Interviewer: Which surface does this nanobody cover on its target, a winged helix-turn-helix transcriptional regulator from a Phycisphaeraceae bacterium?

The target sequence is: MTIDRETDDAPDRPDGDHVIPEMLALSDPVHRRLLMRLSLGSATADTLAALVGLELSEVQRGLEHLVEIRLVVRQREGVGHEMFYDLDPRAAFTPDGEFTRIVIRCDNGMLSEIELRVLTAEWM

The starting nanobody is: QVQLVETGGGLVQPGGSLKLSCAASGSISSIYRTGWYRQAPGKQRELVATMFNSGFTYSEDSVKGRFTISRDNAKNTVYLQMNSLKPEDTAVYYCNARVLSPDYDNYWGQGTQVTVSS

The two are predicted to dock like this:
């Protein structure tokens, strides 16, 4: 599995170290659990909280951040106007044996995409 | 740009079986994930089962072991085999297809009613 930059091996780089919002978000266990479940299908915040075993307020904060950085989209659906969440179209989390292949398209001038292959069990 | 048509719903006794079909047409090459959802009266729509283009499948715990998602690529059709049906499986079942694109696209069928009752 390869990403475009690692900061662990270059602690004193003067101007080359940039925080990638997507990678920072993927380091958070709450975000990981939410994204992995949404990769299987859309859900409401209430359903996500029950499935991942977290407080609704904690799930809502995680979802708000993931929407803000465009890894998750929120949609009102049906006559009840319920808020459903799903992966942003630029992100694909695809099962691959014991691993999940993660591809996130980036249009920020520095990266064209992020590609990771992670152990599914470690992410949930 | 993608049209989905569900068929196969109906009335069945507890313990019975049904097989639902979701036929896809239109710009189907961009579909990477197809799912079955259901909505009972007064309840939120919930995921039942998912299939990825790779052939990987997932079923929610409430139906695992009883429901199986499968695919016929020649017919562009995804199926939900429903066995050991229970009254609590009564719902409208919807097919959903998610596409990879720069714009977010989700496509839904019109739904098919499944009623499990004596």
């Amino acid at each position: 599995m390869t990403i475009d930059r690692e900061t662990d091996d270059a602690p004193d780089r003067p101007d080359g170290d940039h925080v990638i919002p997507e990678m920072l978000a993927l380091s958070d266990p709450v975000h990981r659990r939410l994204l992995m479940r949404l990769s299987l299908g859309s859900a409401t915040a209430d359903t996500l909280a029950a499935l991942v075993g977290l407080e609704l307020s904690e799930v809502q904060r995680g979802l708000e951040h993931l929407v803000e950085i465009r890894l998750v989209v929120r949609q009102r659906e049906g006559v009840g106007h319920e808020m459903f969440y799903d992966l942003d179209p630029r992100a694909a989390f695809t099962p691959d044996g014991e691993f999940t292949r993660i591809v996130i398209r980036c249009d920020n001038g520095m990266l064209s995409e992020i590609e990771l292959r992670v152990l599914t069990a470690e992410w949930m | 740009q993608v049209q989905l048509v569900e068929t196969g719903g109906g009335l069945v006794q507890p313990g019975g079986s049904l097989k639902l079909s979701c036929a896809a047409s239109g710009s189907i090459s961009s579909i990477y994930r197809t799912g079955w959802y259901r909505q009972a009266p007064g309840k939120q729509r919930e995921l039942v089962a998912t299939m990825f283009n790779s052939g990987f499948t997932y079923s929610e715990d409430s139906v695992k072991g009883r429901f199986t998602i499968s695919r016929d690529n020649a017919k562009n059709t995804v199926y939900l085999q429903m066995n050991s049906l229970k009254p609590e499986d009564t719902a409208v079942y919807y097919c959903n297809a998610r596409v990879l694109s720069p714009d977010y696209d989700n496509y839904w069928g019109q739904g098919t009613q499944v009623t499990v009752s004596s």

Designer: It covers a helix end, the following loop and neighbouring strands, where exposed leucine and proline lie among charged side chains. All structures and binding outcomes here are computational predictions, not measurements. Numbering is sequential along each chain, without an antibody scheme.

Interviewer: The first trial is Arg98Lys, in the binder's CDR3. What does it do?

Designer: The arginine forms a salt bridge with target Asp86, touches Leu87 and hydrogen-bonds to the backbone of Leu87 and Asp88. The predicted effect is strongly negative, with no reliable placement of the binder. Lysine keeps the charge but offers fewer hydrogen-bond donors, which may matter in this design.

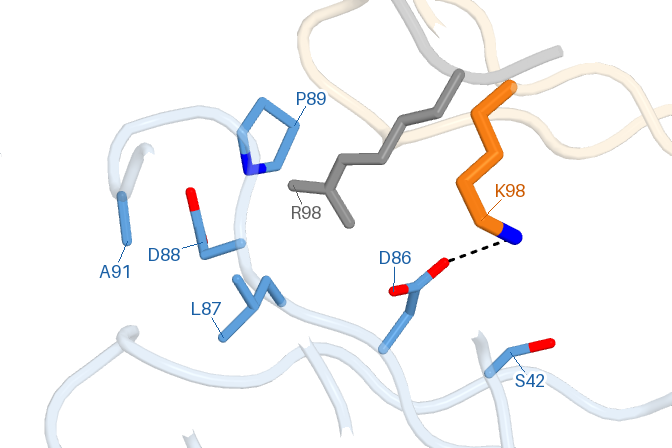
Arg98Lys near target Asp86, Leu87 and Asp88, with the old side chain gray, the new one orange and target residues blue. These views use one predicted model apiece and draw its polar contacts as dashes; the text counts only contacts that most of the models share.

Interviewer: And Arg33Lys, in CDR1?

Designer: Arg33 bonds to the backbone of target Leu38 and Ser39, touches Leu40 and pairs with Asp86. The predicted effect is positive. Lysine keeps only the Ser39 bond, and binder Tyr104 loses Asp86. However, binder Arg45, Leu47 and Ser54 gain contacts with target Ser42, Gly41 and Pro95 respectively, so the slimmer side chain may let the nanobody settle better. This becomes the parent, the design that later mutations build on.

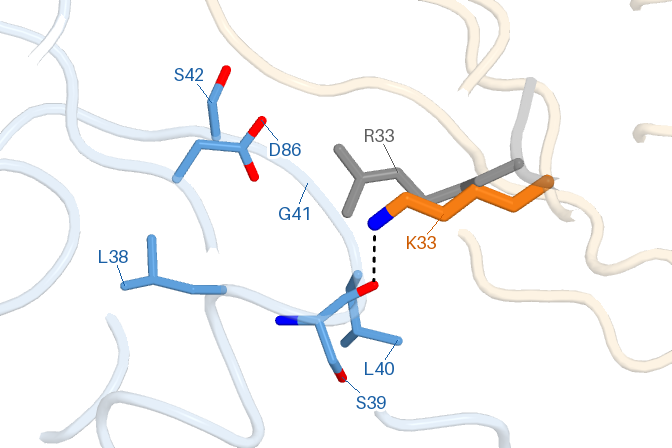
Arg33Lys beside target Leu38, Ser39, Leu40 and Asp86.

Interviewer: What about its neighbour, with Tyr32Trp?

Designer: The tyrosine rests against target Ala92. The predicted effect is neutral, so the parent stays. Tryptophan also reaches Leu87 and Phe93, but losses elsewhere may offset that, including binder Gln44's bond to target Thr47 and binder Arg98's to Asp88.

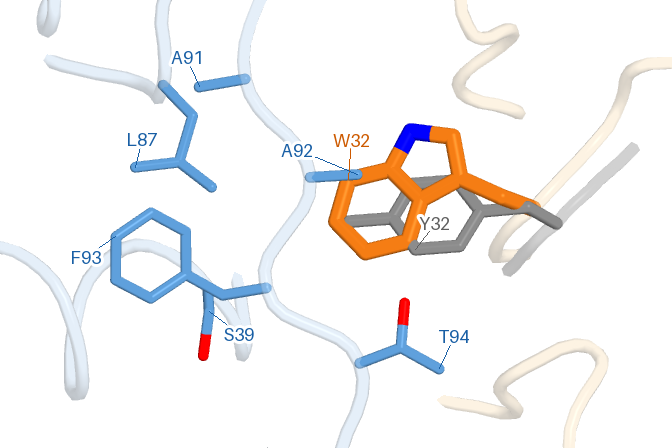
Tyr32Trp with target Leu87, Ala92 and Phe93.

Interviewer: In CDR2, how does Phe52His fare?

Designer: Phe52 lies against target Leu40, Thr94 and Pro95. Here the predicted effect is strongly negative. Histidine keeps Pro95 and bonds to the Ser39 backbone, but loses Leu40 and Thr94. A smaller, polar ring probably suits this greasy patch poorly.

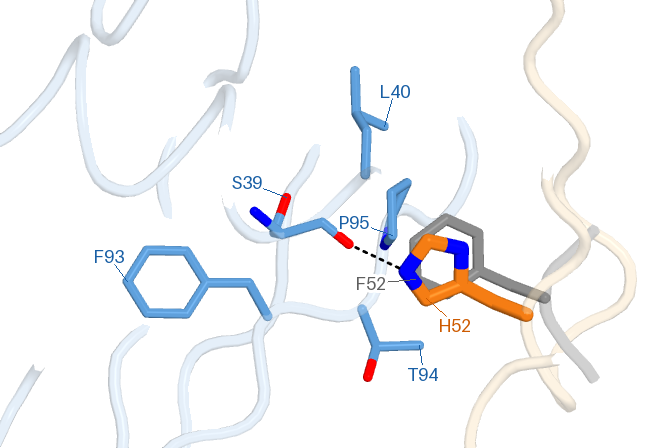
Phe52His among target Ser39, Leu40, Thr94 and Pro95.

Interviewer: And Phe52Gly?

Designer: This removes the ring that spans target Leu40 and Pro95. The predicted effect is heavily negative, leaving no dependable binding position. Glycine presumably leaves a gap and may loosen the loop.

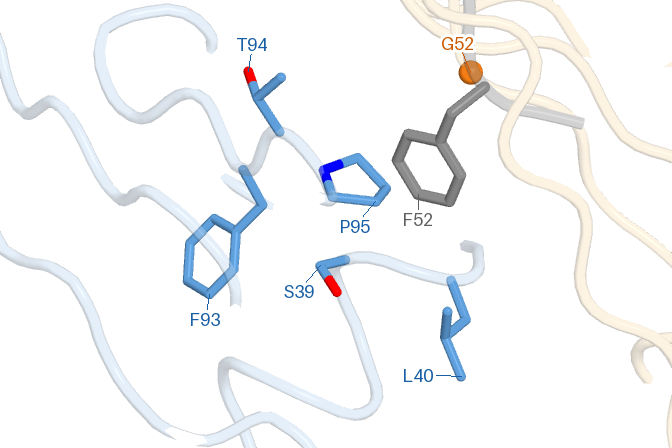
Phe52Gly near target Leu40, Thr94 and Pro95.

Interviewer: What does Phe52Tyr do?

Designer: It adds a hydroxyl to that same ring, with a negative predicted effect, though milder. Tyrosine keeps target Thr94 and Pro95 and bonds to the Ser39 backbone, but loses Leu40, while binder Ser54 loses its Pro95 bond. Accommodating the hydroxyl may shift the ring.

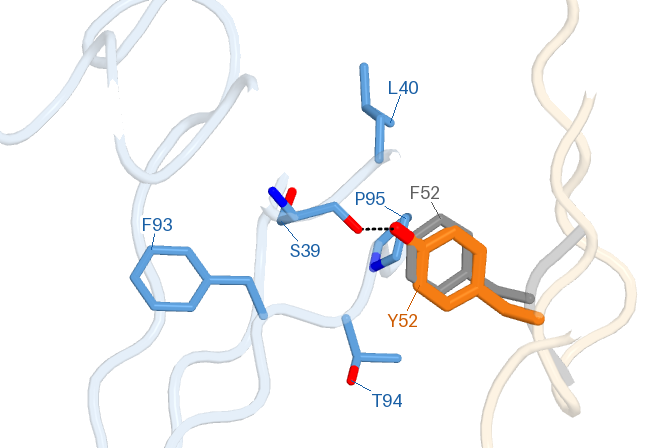
Phe52Tyr with target Ser39, Leu40, Thr94 and Pro95.

Interviewer: How about Thr50Asp, also in CDR2?

Designer: The threonine hydrogen-bonds to the backbone of target Leu40. The predicted effect is sharply negative, and the complex becomes uncertain. Aspartate lacks the hydroxyl donor and would probably bury a charge beside the leucine.

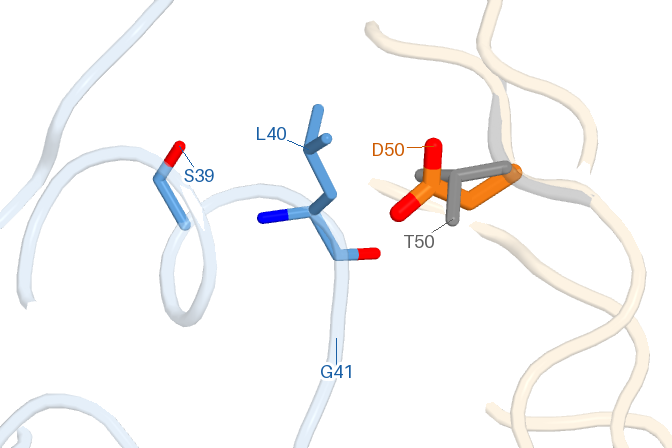
Thr50Asp, overlaid on the parent's pose, beside target Ser39, Leu40 and Gly41.

Interviewer: And Tyr58Asn, further along that loop?

Designer: Tyr58 leans on target Leu40. Its replacement has a large negative predicted effect, with no trustworthy pose. A short, polar asparagine likely cannot cover the leucine as the ring does.

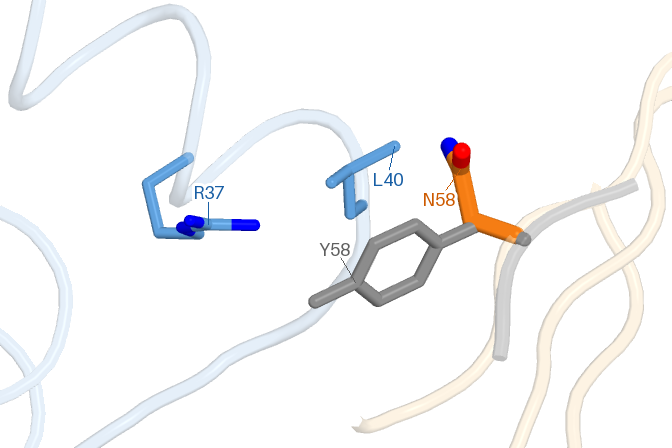
Tyr58Asn, overlaid on the parent's pose, near target Arg37 and Leu40.

Interviewer: What happens with Tyr104Asn, in CDR3?

Designer: In this parent the tyrosine touches only target Pro89. The predicted effect is negligible, and the mutation is not kept. Asparagine maintains that contact, though binder Arg45 loses its bond to target Ser42. The ring seems dispensable in this setting.

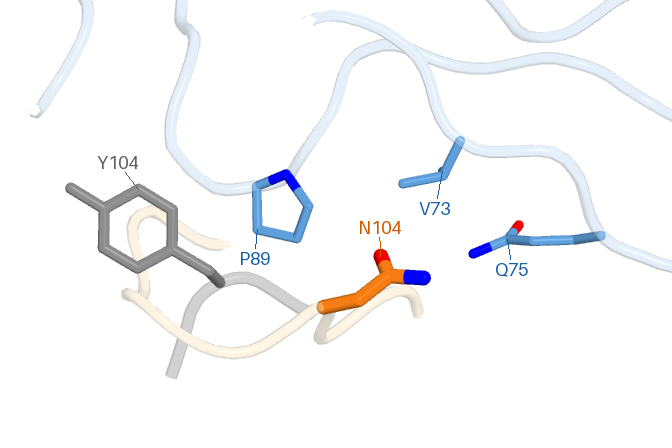
Tyr104Asn near target Val73, Gln75 and Pro89, with the old binder overlaid on the new pose.

Interviewer: What about Phe52Lys?

Designer: It replaces the ring against target Leu40, Thr94 and Pro95 with a flexible, charged chain. The predicted effect is strongly negative, and no convincing arrangement emerges. Lysine probably cannot supply the flat, nonpolar face that fits there.

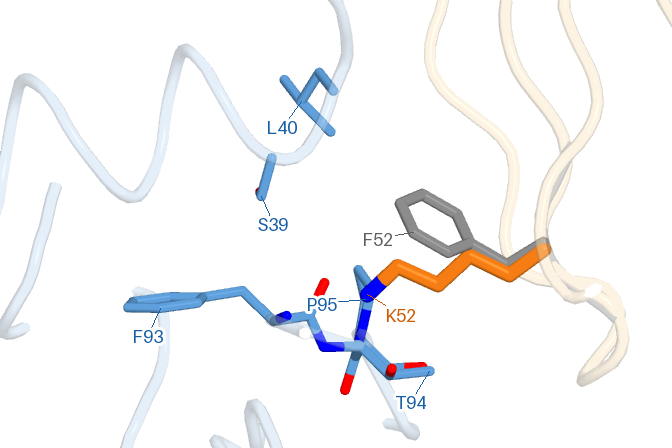
Phe52Lys, overlaid on the parent's pose, by target Leu40, Thr94 and Pro95.

Interviewer: And Arg98Met?

Designer: The parent's arginine pairs with target Asp86 and bonds to the Leu87 and Asp88 backbone. The predicted effect is negative. Methionine merely grazes Leu87 and Pro89, although binder Tyr32 and Arg45 gain contacts with target Phe93 and Glu77 respectively. Losing the charge and hydrogen bonds probably outweighs those gains.

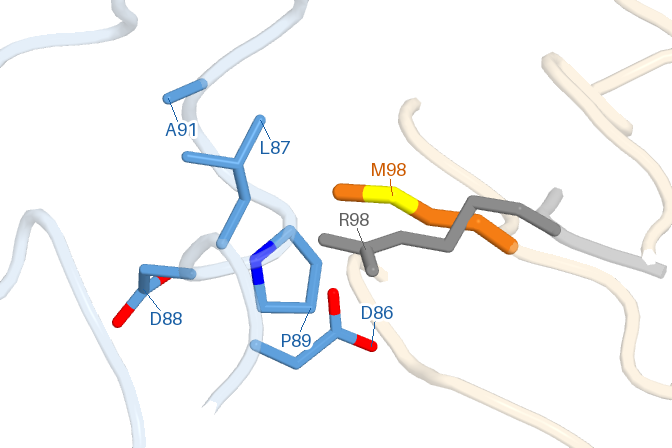
Arg98Met beside target Asp86, Leu87, Asp88 and Pro89.

Interviewer: How does Phe52Ala come out?

Designer: The ring covering target Leu40, Thr94 and Pro95 shrinks to a methyl group. A strongly negative predicted effect follows, without a credible pose. Being nonpolar is apparently insufficient, and size matters too.

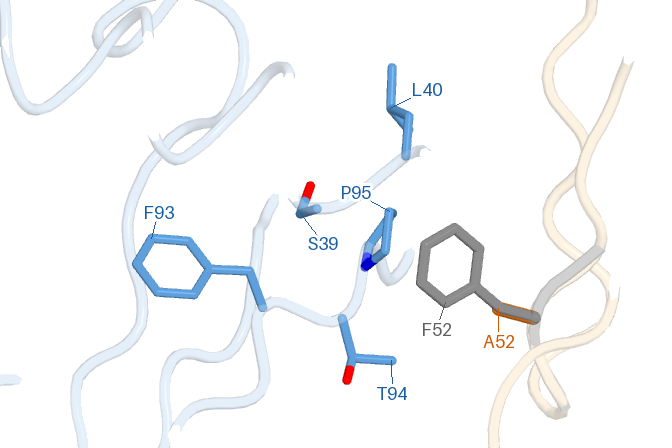
Phe52Ala, overlaid on the parent's pose, near target Leu40, Thr94 and Pro95.

Interviewer: And Tyr104Leu?

Designer: Again the tyrosine's partner is target Pro89. This time the predicted effect is negative. Leucine still touches the proline, but binder Arg45 loses its Ser42 bond, as with asparagine, and binder Ser54 also loses its Pro95 bond. That distant loss may contribute, since the local contacts don't explain the difference.

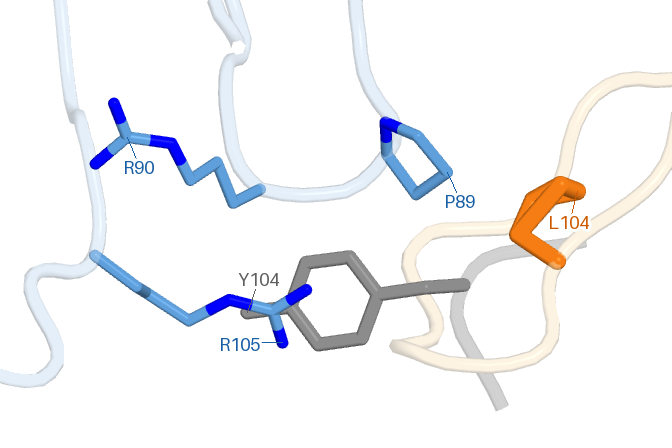
Tyr104Leu with target Pro89, Arg90 and Arg105.

Interviewer: What does Ser54Thr do in CDR2?

Designer: The serine hydrogen-bonds to the backbone of target Pro95. The predicted effect is positive, making this the new parent. Threonine keeps the bond and adds contact with Asp96, although binder Arg45 lets go of target Ser42. The extra methyl probably fills space while preserving the hydroxyl's role.

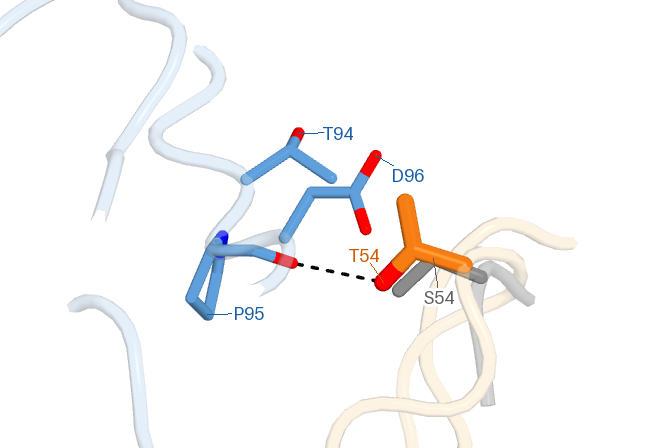
Ser54Thr beside target Thr94, Pro95 and Asp96.

Interviewer: What does Arg98Lys do on this parent?

Designer: The arginine again engages target Asp86, Leu87 and Asp88. Now the predicted effect is neutral, and arginine stays. Lysine retains just the Asp86 salt bridge. Positive charge seems sufficient here, unlike in the starting design. Perhaps Lys33 and Thr54 provide support, but neither is isolated as the cause.

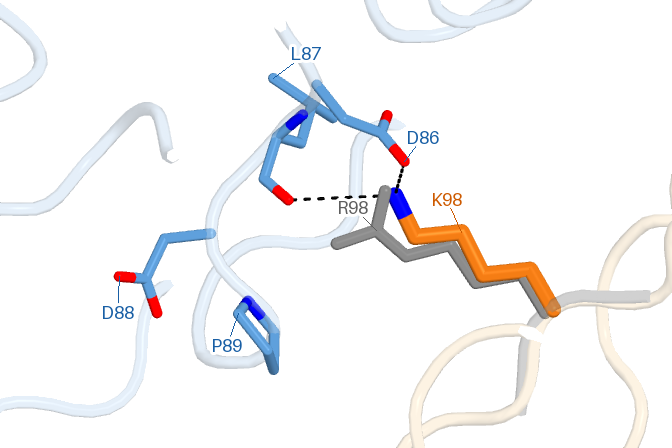
Arg98Lys with target Asp86, Leu87, Asp88 and Pro89.

Interviewer: And Phe56Tyr, in CDR2?

Designer: Phe56 sits against target Pro95. There is essentially no predicted effect, so the parent is unchanged. Tyrosine makes the same contact, and its hydroxyl apparently finds no partner.

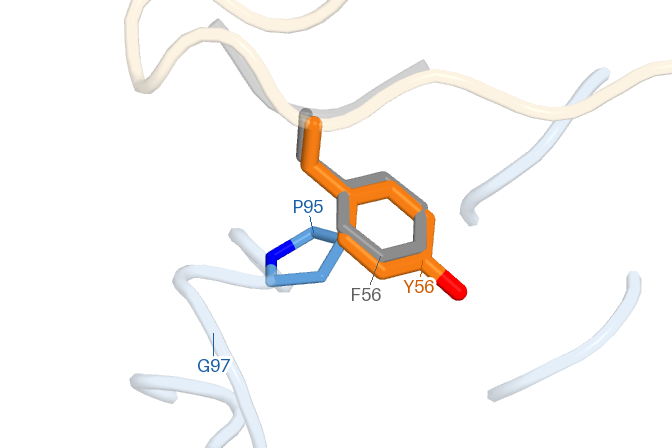
Phe56Tyr near target Pro95 and Gly97.

Interviewer: How does Tyr32Trp fare on this parent?

Designer: The tyrosine still touches target Ala92. The predicted effect is positive, and the mutation is kept. Tryptophan contacts Ala92 and Phe93 and hydrogen-bonds to Thr94. Binder Tyr104 regains target Val73, Gln75 and Asp86, while binder Asn106 loses its Asp86 bond. Only Ser54Thr separates this from the earlier tryptophan trial, so threonine may favor a pose that suits the larger ring.

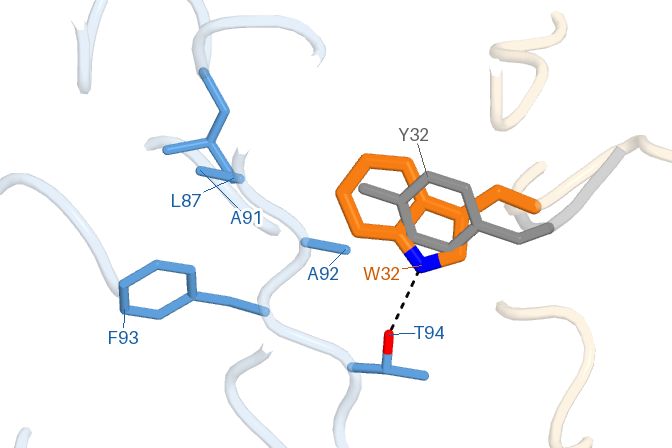
Tyr32Trp beside target Ala92, Phe93 and Thr94.

Interviewer: Which design is best overall?

Designer: The one combining Tyr32Trp, Arg33Lys and Ser54Thr. Its predicted binding is far better than the start's, with a confidently modelled interface.

Its sequence is: QVQLVETGGGLVQPGGSLKLSCAASGSISSIWKTGWYRQAPGKQRELVATMFNTGFTYSEDSVKGRFTISRDNAKNTVYLQMNSLKPEDTAVYYCNARVLSPDYDNYWGQGTQVTVSS

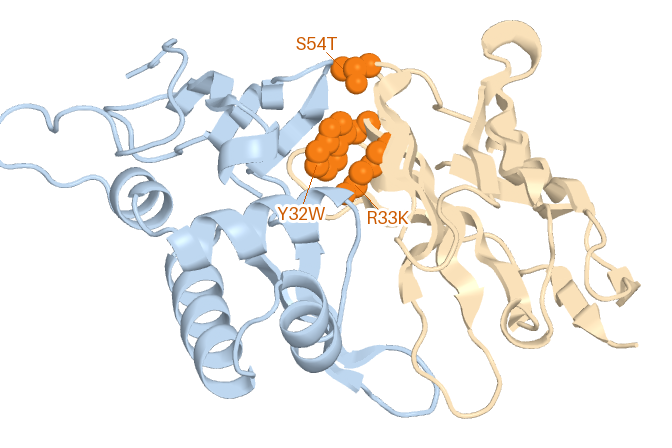
The final complex, with the target pale blue, the binder pale orange and the mutated side chains as orange spheres.

Interviewer: So what does this target want from a binder?

Designer: The predictions favor aromatic cover over target Leu40 and Pro95, from binder Phe52 and Tyr58, with Phe or Tyr at 56. They favor hydrogen bonds to the target backbone from binder Lys33, Thr50 and Thr54, and a positive charge at 98 facing target Asp86, most dependably arginine. Tryptophan at binder 32 helps alongside Thr54. Framework contacts, including binder Arg45 with target Glu77 and binder Glu60 with target Arg37, complete the modelled interface but are untested.

The predictions argue against small, polar or charged replacements at binder 52, even tyrosine, and against aspartate at 50, asparagine at 58, methionine at 98 and leucine at 104. They also show that a mutation's value can change with its parent.